The target was the response regulator SirA from Gammaproteobacteria.

Target sequence: MPTFDKELDTSGLNCPMPVMKTKKMLQSLEAGQVLHLLATDVGTKSDIPALVNKTGDQIVETSEEGGKFHFYIRKAS

Starting nanobody (VHH), numbered sequentially along the chain: QLQLVESGGGLVQAGGSMRLSCAASRNSGSVLEGWHRQAPGKQRELVAKIIYDYTDYADSVKGRFTISRDNTKNTVYLQMNSLKVEDTAVYYCAAYDDFDDRVYWGQGTQVTVSS

Modelled complex:
């Protein structure tokens, strides 16, 4: 598993809550820090890439494990 | 608070077209807007959404419905073509307000498609 600095579990939450909570958490991170996002809403597979494309942050890894979608997002400078 | 007001609903024959409007009382930040619908006795379902510059649609409406945004009027539209009886529902717009981190809903507008 990739290392991370912060974790956000949005399991059970549906659009738009996972992407909006992720946006807020990324705003609180310092450059280079990694957020581990967990989600169950299938919409996150398109919403999270859309978010990071807009903010300039980077998805460094994704996976599906334990019935959840996993995103590792590195805060840009 | 952000207020959303839907308009444009009504009665239309199957195969017809209709355009819904959702006017916001102020700029919400243009992060995420969507249209949902709820038929009698059913759960509310997402129909179409805009997240930043991307659109997405429910499979049941792909190719028939188009969501769009006019930021100069703080208004989101749903163009509905080739309407079917199963499209009959109350249509609600929703918007995420980037300034207070809340989701707001309109009051709904009835769309009735007759055969």
């Amino acid at each position: 598993m990739p290392t991370f600095d912060k974790e956000l579990d949005t399991s059970g939450l549906n659009c738009p809550m996972p992407v909006m909570k992720t946006k807020k958490m990324l705003q609180s991170l310092e450059a280079g820090q990694v957020l581990h996002l967990l989600a169950t809403d299938v919409g996150t597979k398109s919403d999270i890439p859309a978010l990071v494309n807009k903010t300039g942050d980077q998805i460094v890894e994704t996976s599906e494990e334990g019935g959840k979608f996993h995103f590792y997002i590195r805060k840009a400078s | 608070q952000l207020q959303l007001v839907e308009s444009g609903g009504g009665l239309v024959q199957a195969g017809g077209s209709m355009r819904l409007s959702c006017a916001a009382s102020r700029n919400s930040g243009s992060v995420l807007e969507g249209w949902h619908r709820q038929a009698p006795g059913k759960q509310r379902e997402l129909v179409a959404k805009i997240i930043y510059d991307y659109t997405d649609y429910a499979d049941s409406v792909k190719g028939r419905f188009t969501i769009s945004r006019d930021n100069t009027k703080n208004t989101v539209y749903l163009q509905m073509n080739s309407l079917k009886v199963e499209d009959t529902a109350v249509y609600y717009c929703a918007a995420y307000d980037d300034f207070d981190d809340r989701v707001y809903w309109g009051q709904g507008t009835q769309v009735t498609v007759s055969s």

Each effect reported here rests on a model's assessment of a predicted interface, so structures and outcomes alike were computed rather than measured.

## Design 1: I51D

The mutation I51D, in the binder's CDR2, was predicted to be very harmful. Ile51 had rested against Val19, Asp47 and Ala50 on the target's helices, whereas the aspartate variant could not be placed with confidence. A carboxylate here would probably be costly to bury and be repelled by Asp47. The starting design remained the baseline.

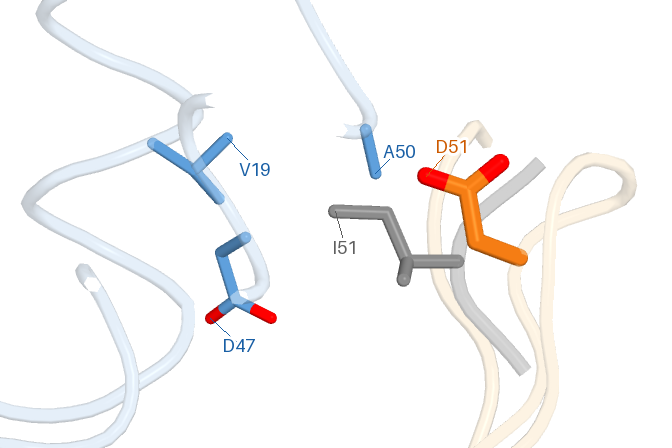
I51D laid onto the starting pose beside target Val19, Asp47 and Ala50, with the old side chain gray, the new one orange and target residues blue. Throughout, dashed lines are the polar contacts of just the one model drawn; the text goes by what most predictions agree on, which may be fewer bonds.

## Design 2: L32Y and D101S

Together, L32Y in CDR1 and D101S in CDR3 were predicted to stabilize the complex greatly. Tyr32 kept the leucine's contacts with the target loop residues Cys15 and Pro16 and also reached Met20. Ser101 gave up the aspartate's salt bridge to target Lys24 and found no lasting partner.

Elsewhere, binder Val31 met target Lys23, the binder's framework Leu46 met target Cys15, and binder Tyr54 moved its hydrogen bond from target Asn53 to Ser46. Broader nonpolar coverage may have outweighed the lost ion pair, although this comparison could not separate the mutations. Both entered the baseline.

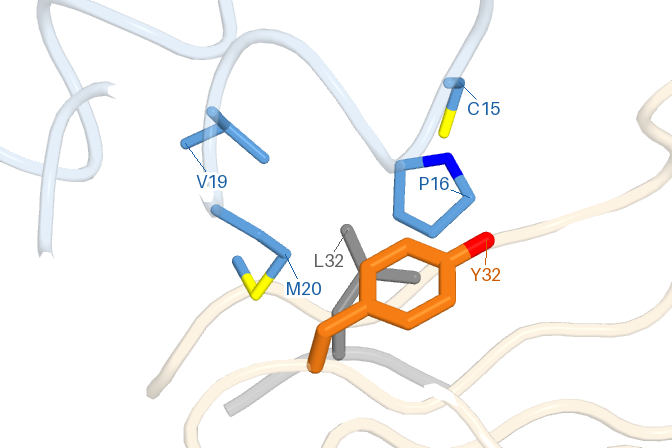
L32Y with target Cys15, Pro16, Val19 and Met20.

## Design 3: Y52Q

Computed binding went down sharply with Y52Q in CDR2. Glutamine still lay against target Lys54, as the tyrosine had, but binder Leu46 lost touch with target Cys15. An aromatic ring offers a broad face to the hydrocarbon stem of a lysine, and a flexible amide was probably a poor substitute.

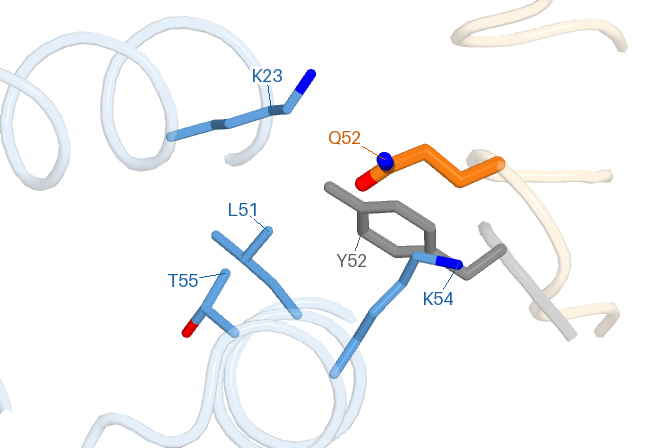
Y52Q with target Lys23, Leu51, Lys54 and Thr55.

## Design 4: Y96R

In CDR3, Y96R was predicted to destabilize the complex severely. Tyr96 had leaned on target Met20, and with arginine in its place no reliable binding arrangement emerged. Repulsion from the nearby target Lys23 was a plausible cause, though there were no dependable contacts to confirm it.

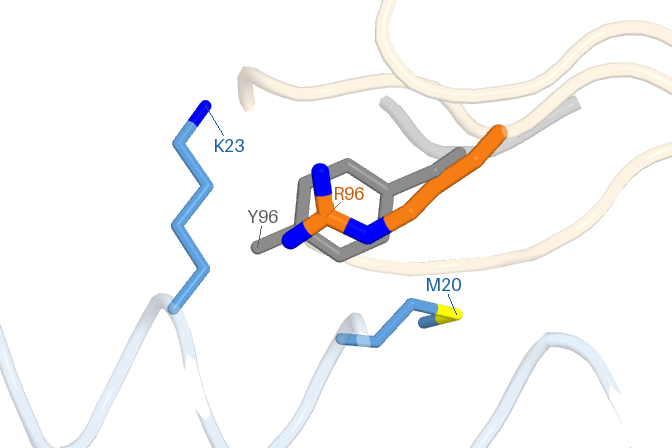
Y96R with target Met20 and Lys23.

## Design 5: D98F

The CDR3 mutation D98F was predicted to be harmful. Asp98 had formed a salt bridge with target Lys23, which phenylalanine only grazed, and the hydrogen bond from binder Tyr54 to target Ser46 also disappeared. The ring apparently found too little nonpolar surface to make up for the missing charge.

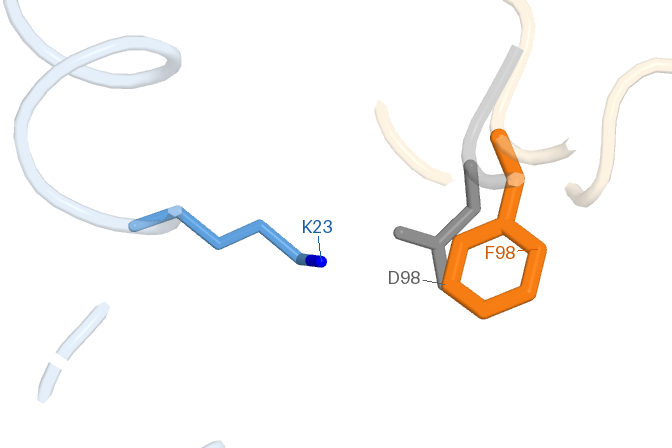
D98F with target Lys23.

## Design 6: K49V

With K49V in CDR2, computed binding fell far below the baseline. Lys49 had made a salt bridge to target Asp47, which the short valine scarcely reached. Binder Asp56 replaced Tyr54 as the hydrogen-bond partner of target Ser46, but also came close to Asp47. An attraction thus seemed to have been exchanged for a repulsion between carboxylates.

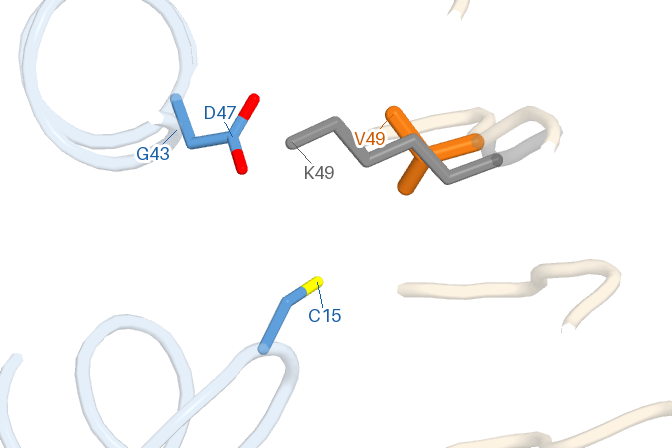
K49V with target Cys15, Gly43 and Asp47.

## Design 7: K49N

At the same position, K49N was predicted to destabilize the complex. Asparagine replaced the salt bridge to target Asp47 with a hydrogen bond. Binder His36 and Ile51 gained contacts with target Cys15 and Ala50, respectively, while binder Tyr54 left target Ser46 for Asn53. The loss was smaller than with valine, suggesting that a neutral donor could do part of the lysine's work.

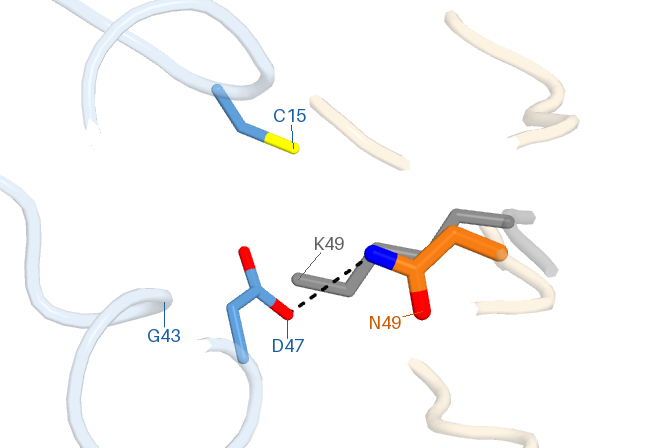
K49N with target Cys15, Gly43 and Asp47.

## Design 8: Y96E

The mutation Y96E in CDR3 was predicted to be harmless, leaving the design about level with the baseline. Glutamate preserved the contact with target Met20 and added a salt bridge to Lys23, while binder Ile51 gained contact with target Ala50. The contrast with arginine fitted a positively charged neighborhood. The new ion pair may only have repaid the cost of stripping water from the carboxylate, and the mutation was not carried forward.

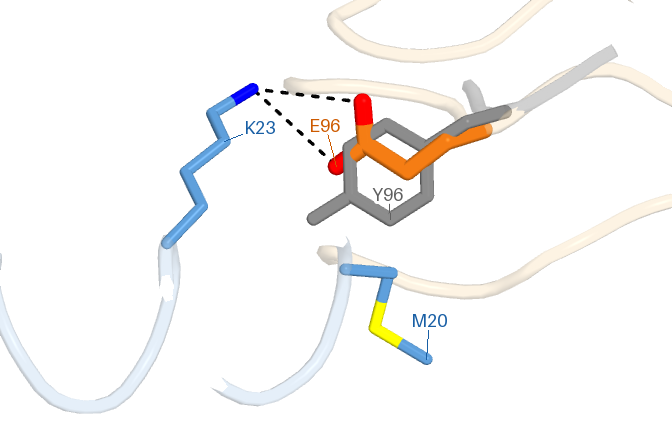
Y96E with target Met20 and Lys23.

## Design 9: K49G and Y52Q

Combining K49G and Y52Q in CDR2 drove computed binding steeply down. Glycine left target Asp47 without its salt bridge, and binder Asp56 again approached that like charge. Gln52 stayed against target Lys54. Because Y52Q alone had already caused a large predicted loss, the glycine's share could not be judged.

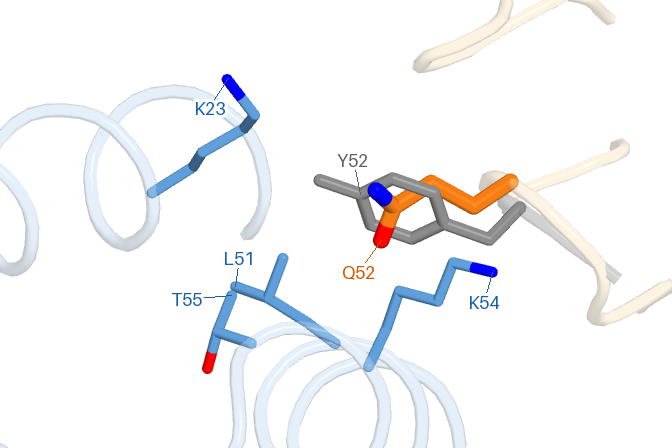
Y52Q with target Lys23, Leu51, Lys54 and Thr55.

## Design 10: Y54K

Computed binding was essentially unchanged by Y54K in CDR2. Tyr54 had touched target Ser46 and Ala50 and hydrogen-bonded to the serine, whereas lysine merely brushed both. Either those contacts were worth little, or a positive charge in the vicinity of target Asp47 compensated for them. The baseline kept its tyrosine.

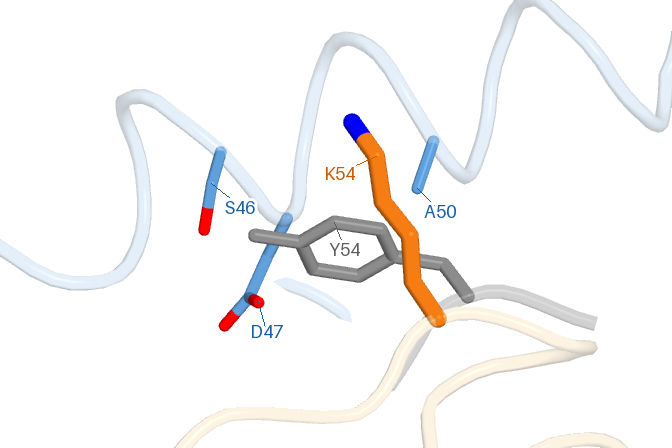
Y54K with target Ser46, Asp47 and Ala50.

## Design 11: Y32L

The CDR1 reversion Y32L was predicted to be strongly harmful. Tyr32 had spanned target Cys15, Pro16 and Met20, but leucine held only Pro16. Binder Val31 and Leu46 lost their respective contacts with target Lys23 and Cys15, and binder Tyr54 swung back from target Ser46 to Asn53. Since Ser101 stayed in place, this design isolated the value of the tyrosine, which appeared to help seat the surrounding interface.

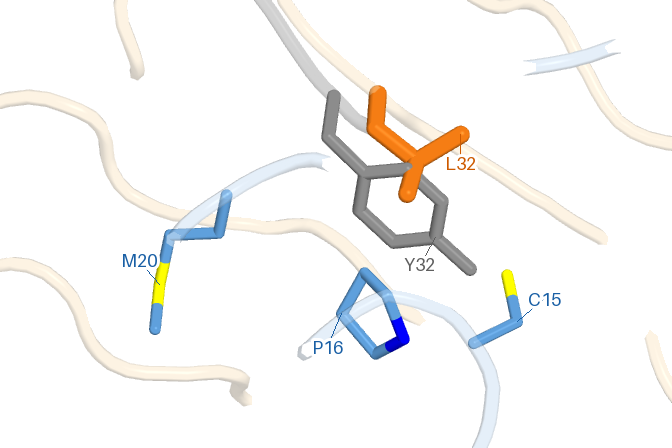
Y32L with target Cys15, Pro16 and Met20.

## Design 12: V31S and Y54A

The pairing of V31S in CDR1 with Y54A in CDR2 was predicted to destabilize the complex. Ser31 retained the valine's contacts with target Met20 and Lys23, while Ala54 lost target Ser46 and only skimmed Ala50. The cost could have come from a hydroxyl against nonpolar atoms, from removing the ring, or from both.

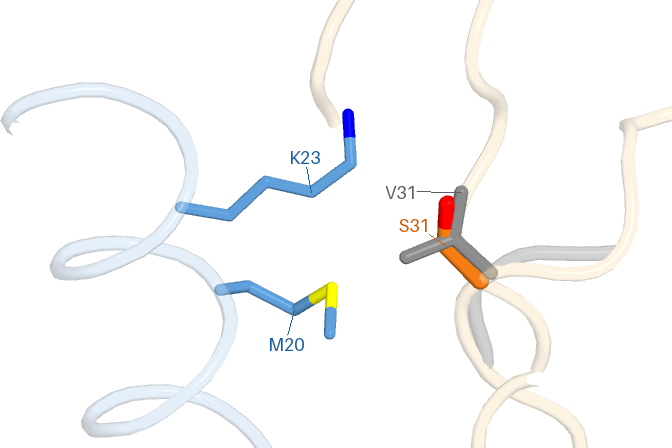
V31S with target Met20 and Lys23.

## Design 13: Y96L

Computed binding went up with Y96L in CDR3. Leucine sat against target Met20 just as tyrosine had, so the contacts alone did not explain the gain. A compact aliphatic side chain may have fitted the methionine better, with no polar group to accommodate. Leu96 became part of the baseline.

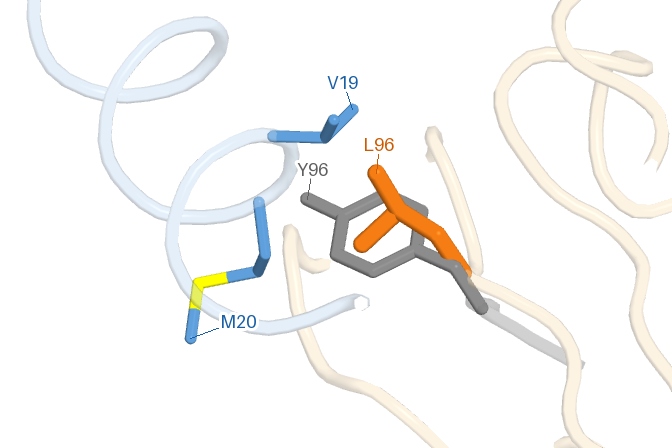
Y96L with target Val19 and Met20.

## Design 14: V31A

In CDR1, V31A was predicted to be helpful. Alanine maintained the valine's contact with target Lys23, and binder Tyr54 lost its hydrogen bond to target Ser46. Neither observation accounted for the improvement, though a smaller nonpolar side chain might have let the loop settle more comfortably against the helix. This design became the baseline.

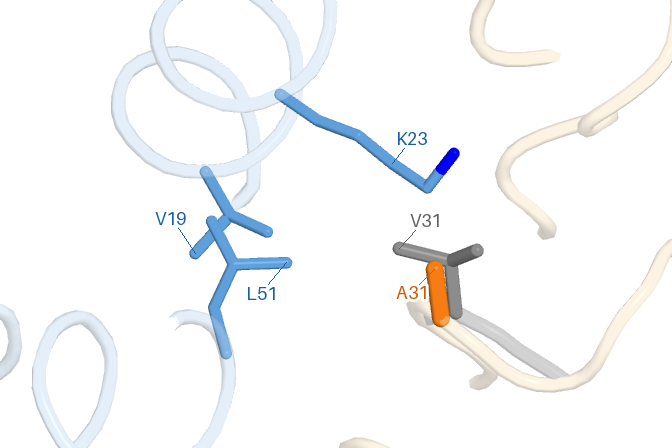
V31A with target Val19, Lys23 and Leu51.

## Design 15: A31E

A further mutation at that site, A31E, was predicted to destabilize the complex greatly. Glutamate turned the contact with target Lys23 into a salt bridge. However, binder Ile51 parted from target Ala50, and binder Ser101 lost the contact with target Lys24 and the hydrogen bond to Gln27 that it made in the baseline. Accommodating the longer, charged side chain probably disturbed the wider fit, and Ala31 was retained.

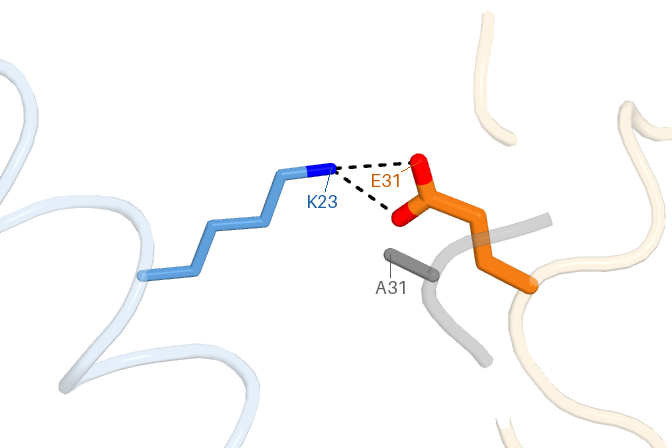
A31E with target Lys23.

## Design 16: Y54D

The CDR2 mutation Y54D sent computed binding far down. Aspartate stayed in touch with target Ala50 but not with Ser46. Lysine had been tolerated here in an earlier baseline despite minimal contact, so a negative charge near target Asp47 was a likelier cause than the missing ring.

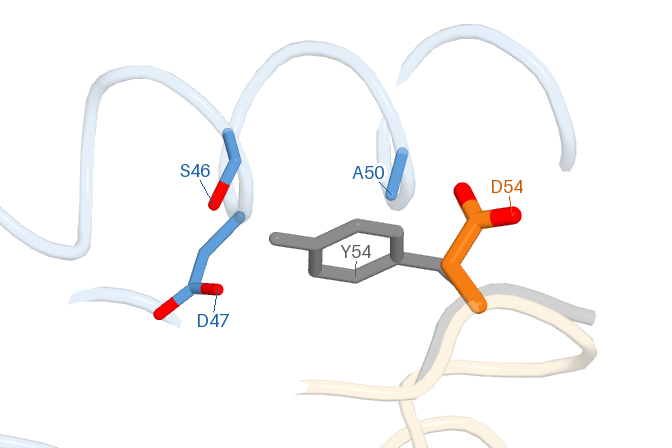
Y54D with target Ser46, Asp47 and Ala50.

## What the predictions favored

The best design overall was design 14, which carried V31A, L32Y, Y96L and D101S. Its interface was modelled with confidence, and its predicted binding was far better than that of the start.

Final sequence: QLQLVESGGGLVQAGGSMRLSCAASRNSGSAYEGWHRQAPGKQRELVAKIIYDYTDYADSVKGRFTISRDNTKNTVYLQMNSLKVEDTAVYYCAALDDFDSRVYWGQGTQVTVSS

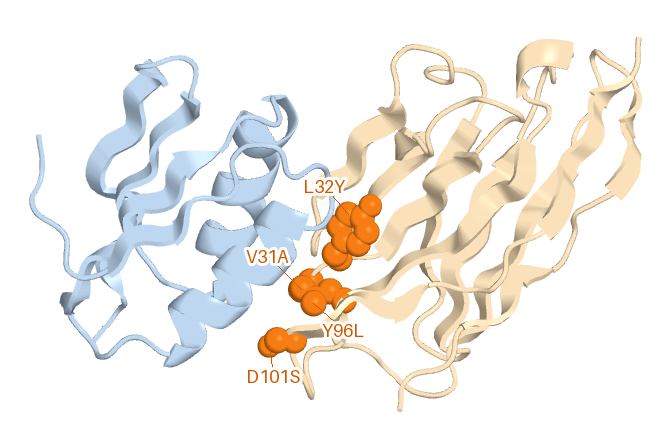
The whole final complex, with the target pale blue, the binder pale orange and the side chains that differ from the start as orange spheres.

The predictions favored a binder that covered the target's nonpolar patch at Cys15, Pro16 and Met20. Tyrosine suited binder position 32 much better than leucine, while leucine did best of the residues tried at 96, and a small alanine did best at 31. Binder Val103 and the framework residues Leu46 and Trp105 completed this coverage, although none was varied. In CDR2, the preferred residues were a nonpolar Ile51 against target Asp47 and Ala50, and an aromatic Tyr52 against target Leu51 and Lys54.

Around these contacts, the predictions favored complementary charges, notably binder Lys49 opposite target Asp47 and binder Asp98 opposite target Lys23. In the final model, binder Asp53 also paired with target Lys54, and binder Ser101 hydrogen-bonded to target Gln27, but neither contribution was tested alone. Binder position 54 accepted tyrosine or lysine.

The binder changes to avoid, by these predictions, were an acid at 51 or 54, arginine at 96, loss of the ring at 32 or 52, and loss of the charge at 49 or 98. An added salt bridge was not enough in itself: pairing with target Lys23 brought no computed gain from position 96 and came with a large loss from position 31.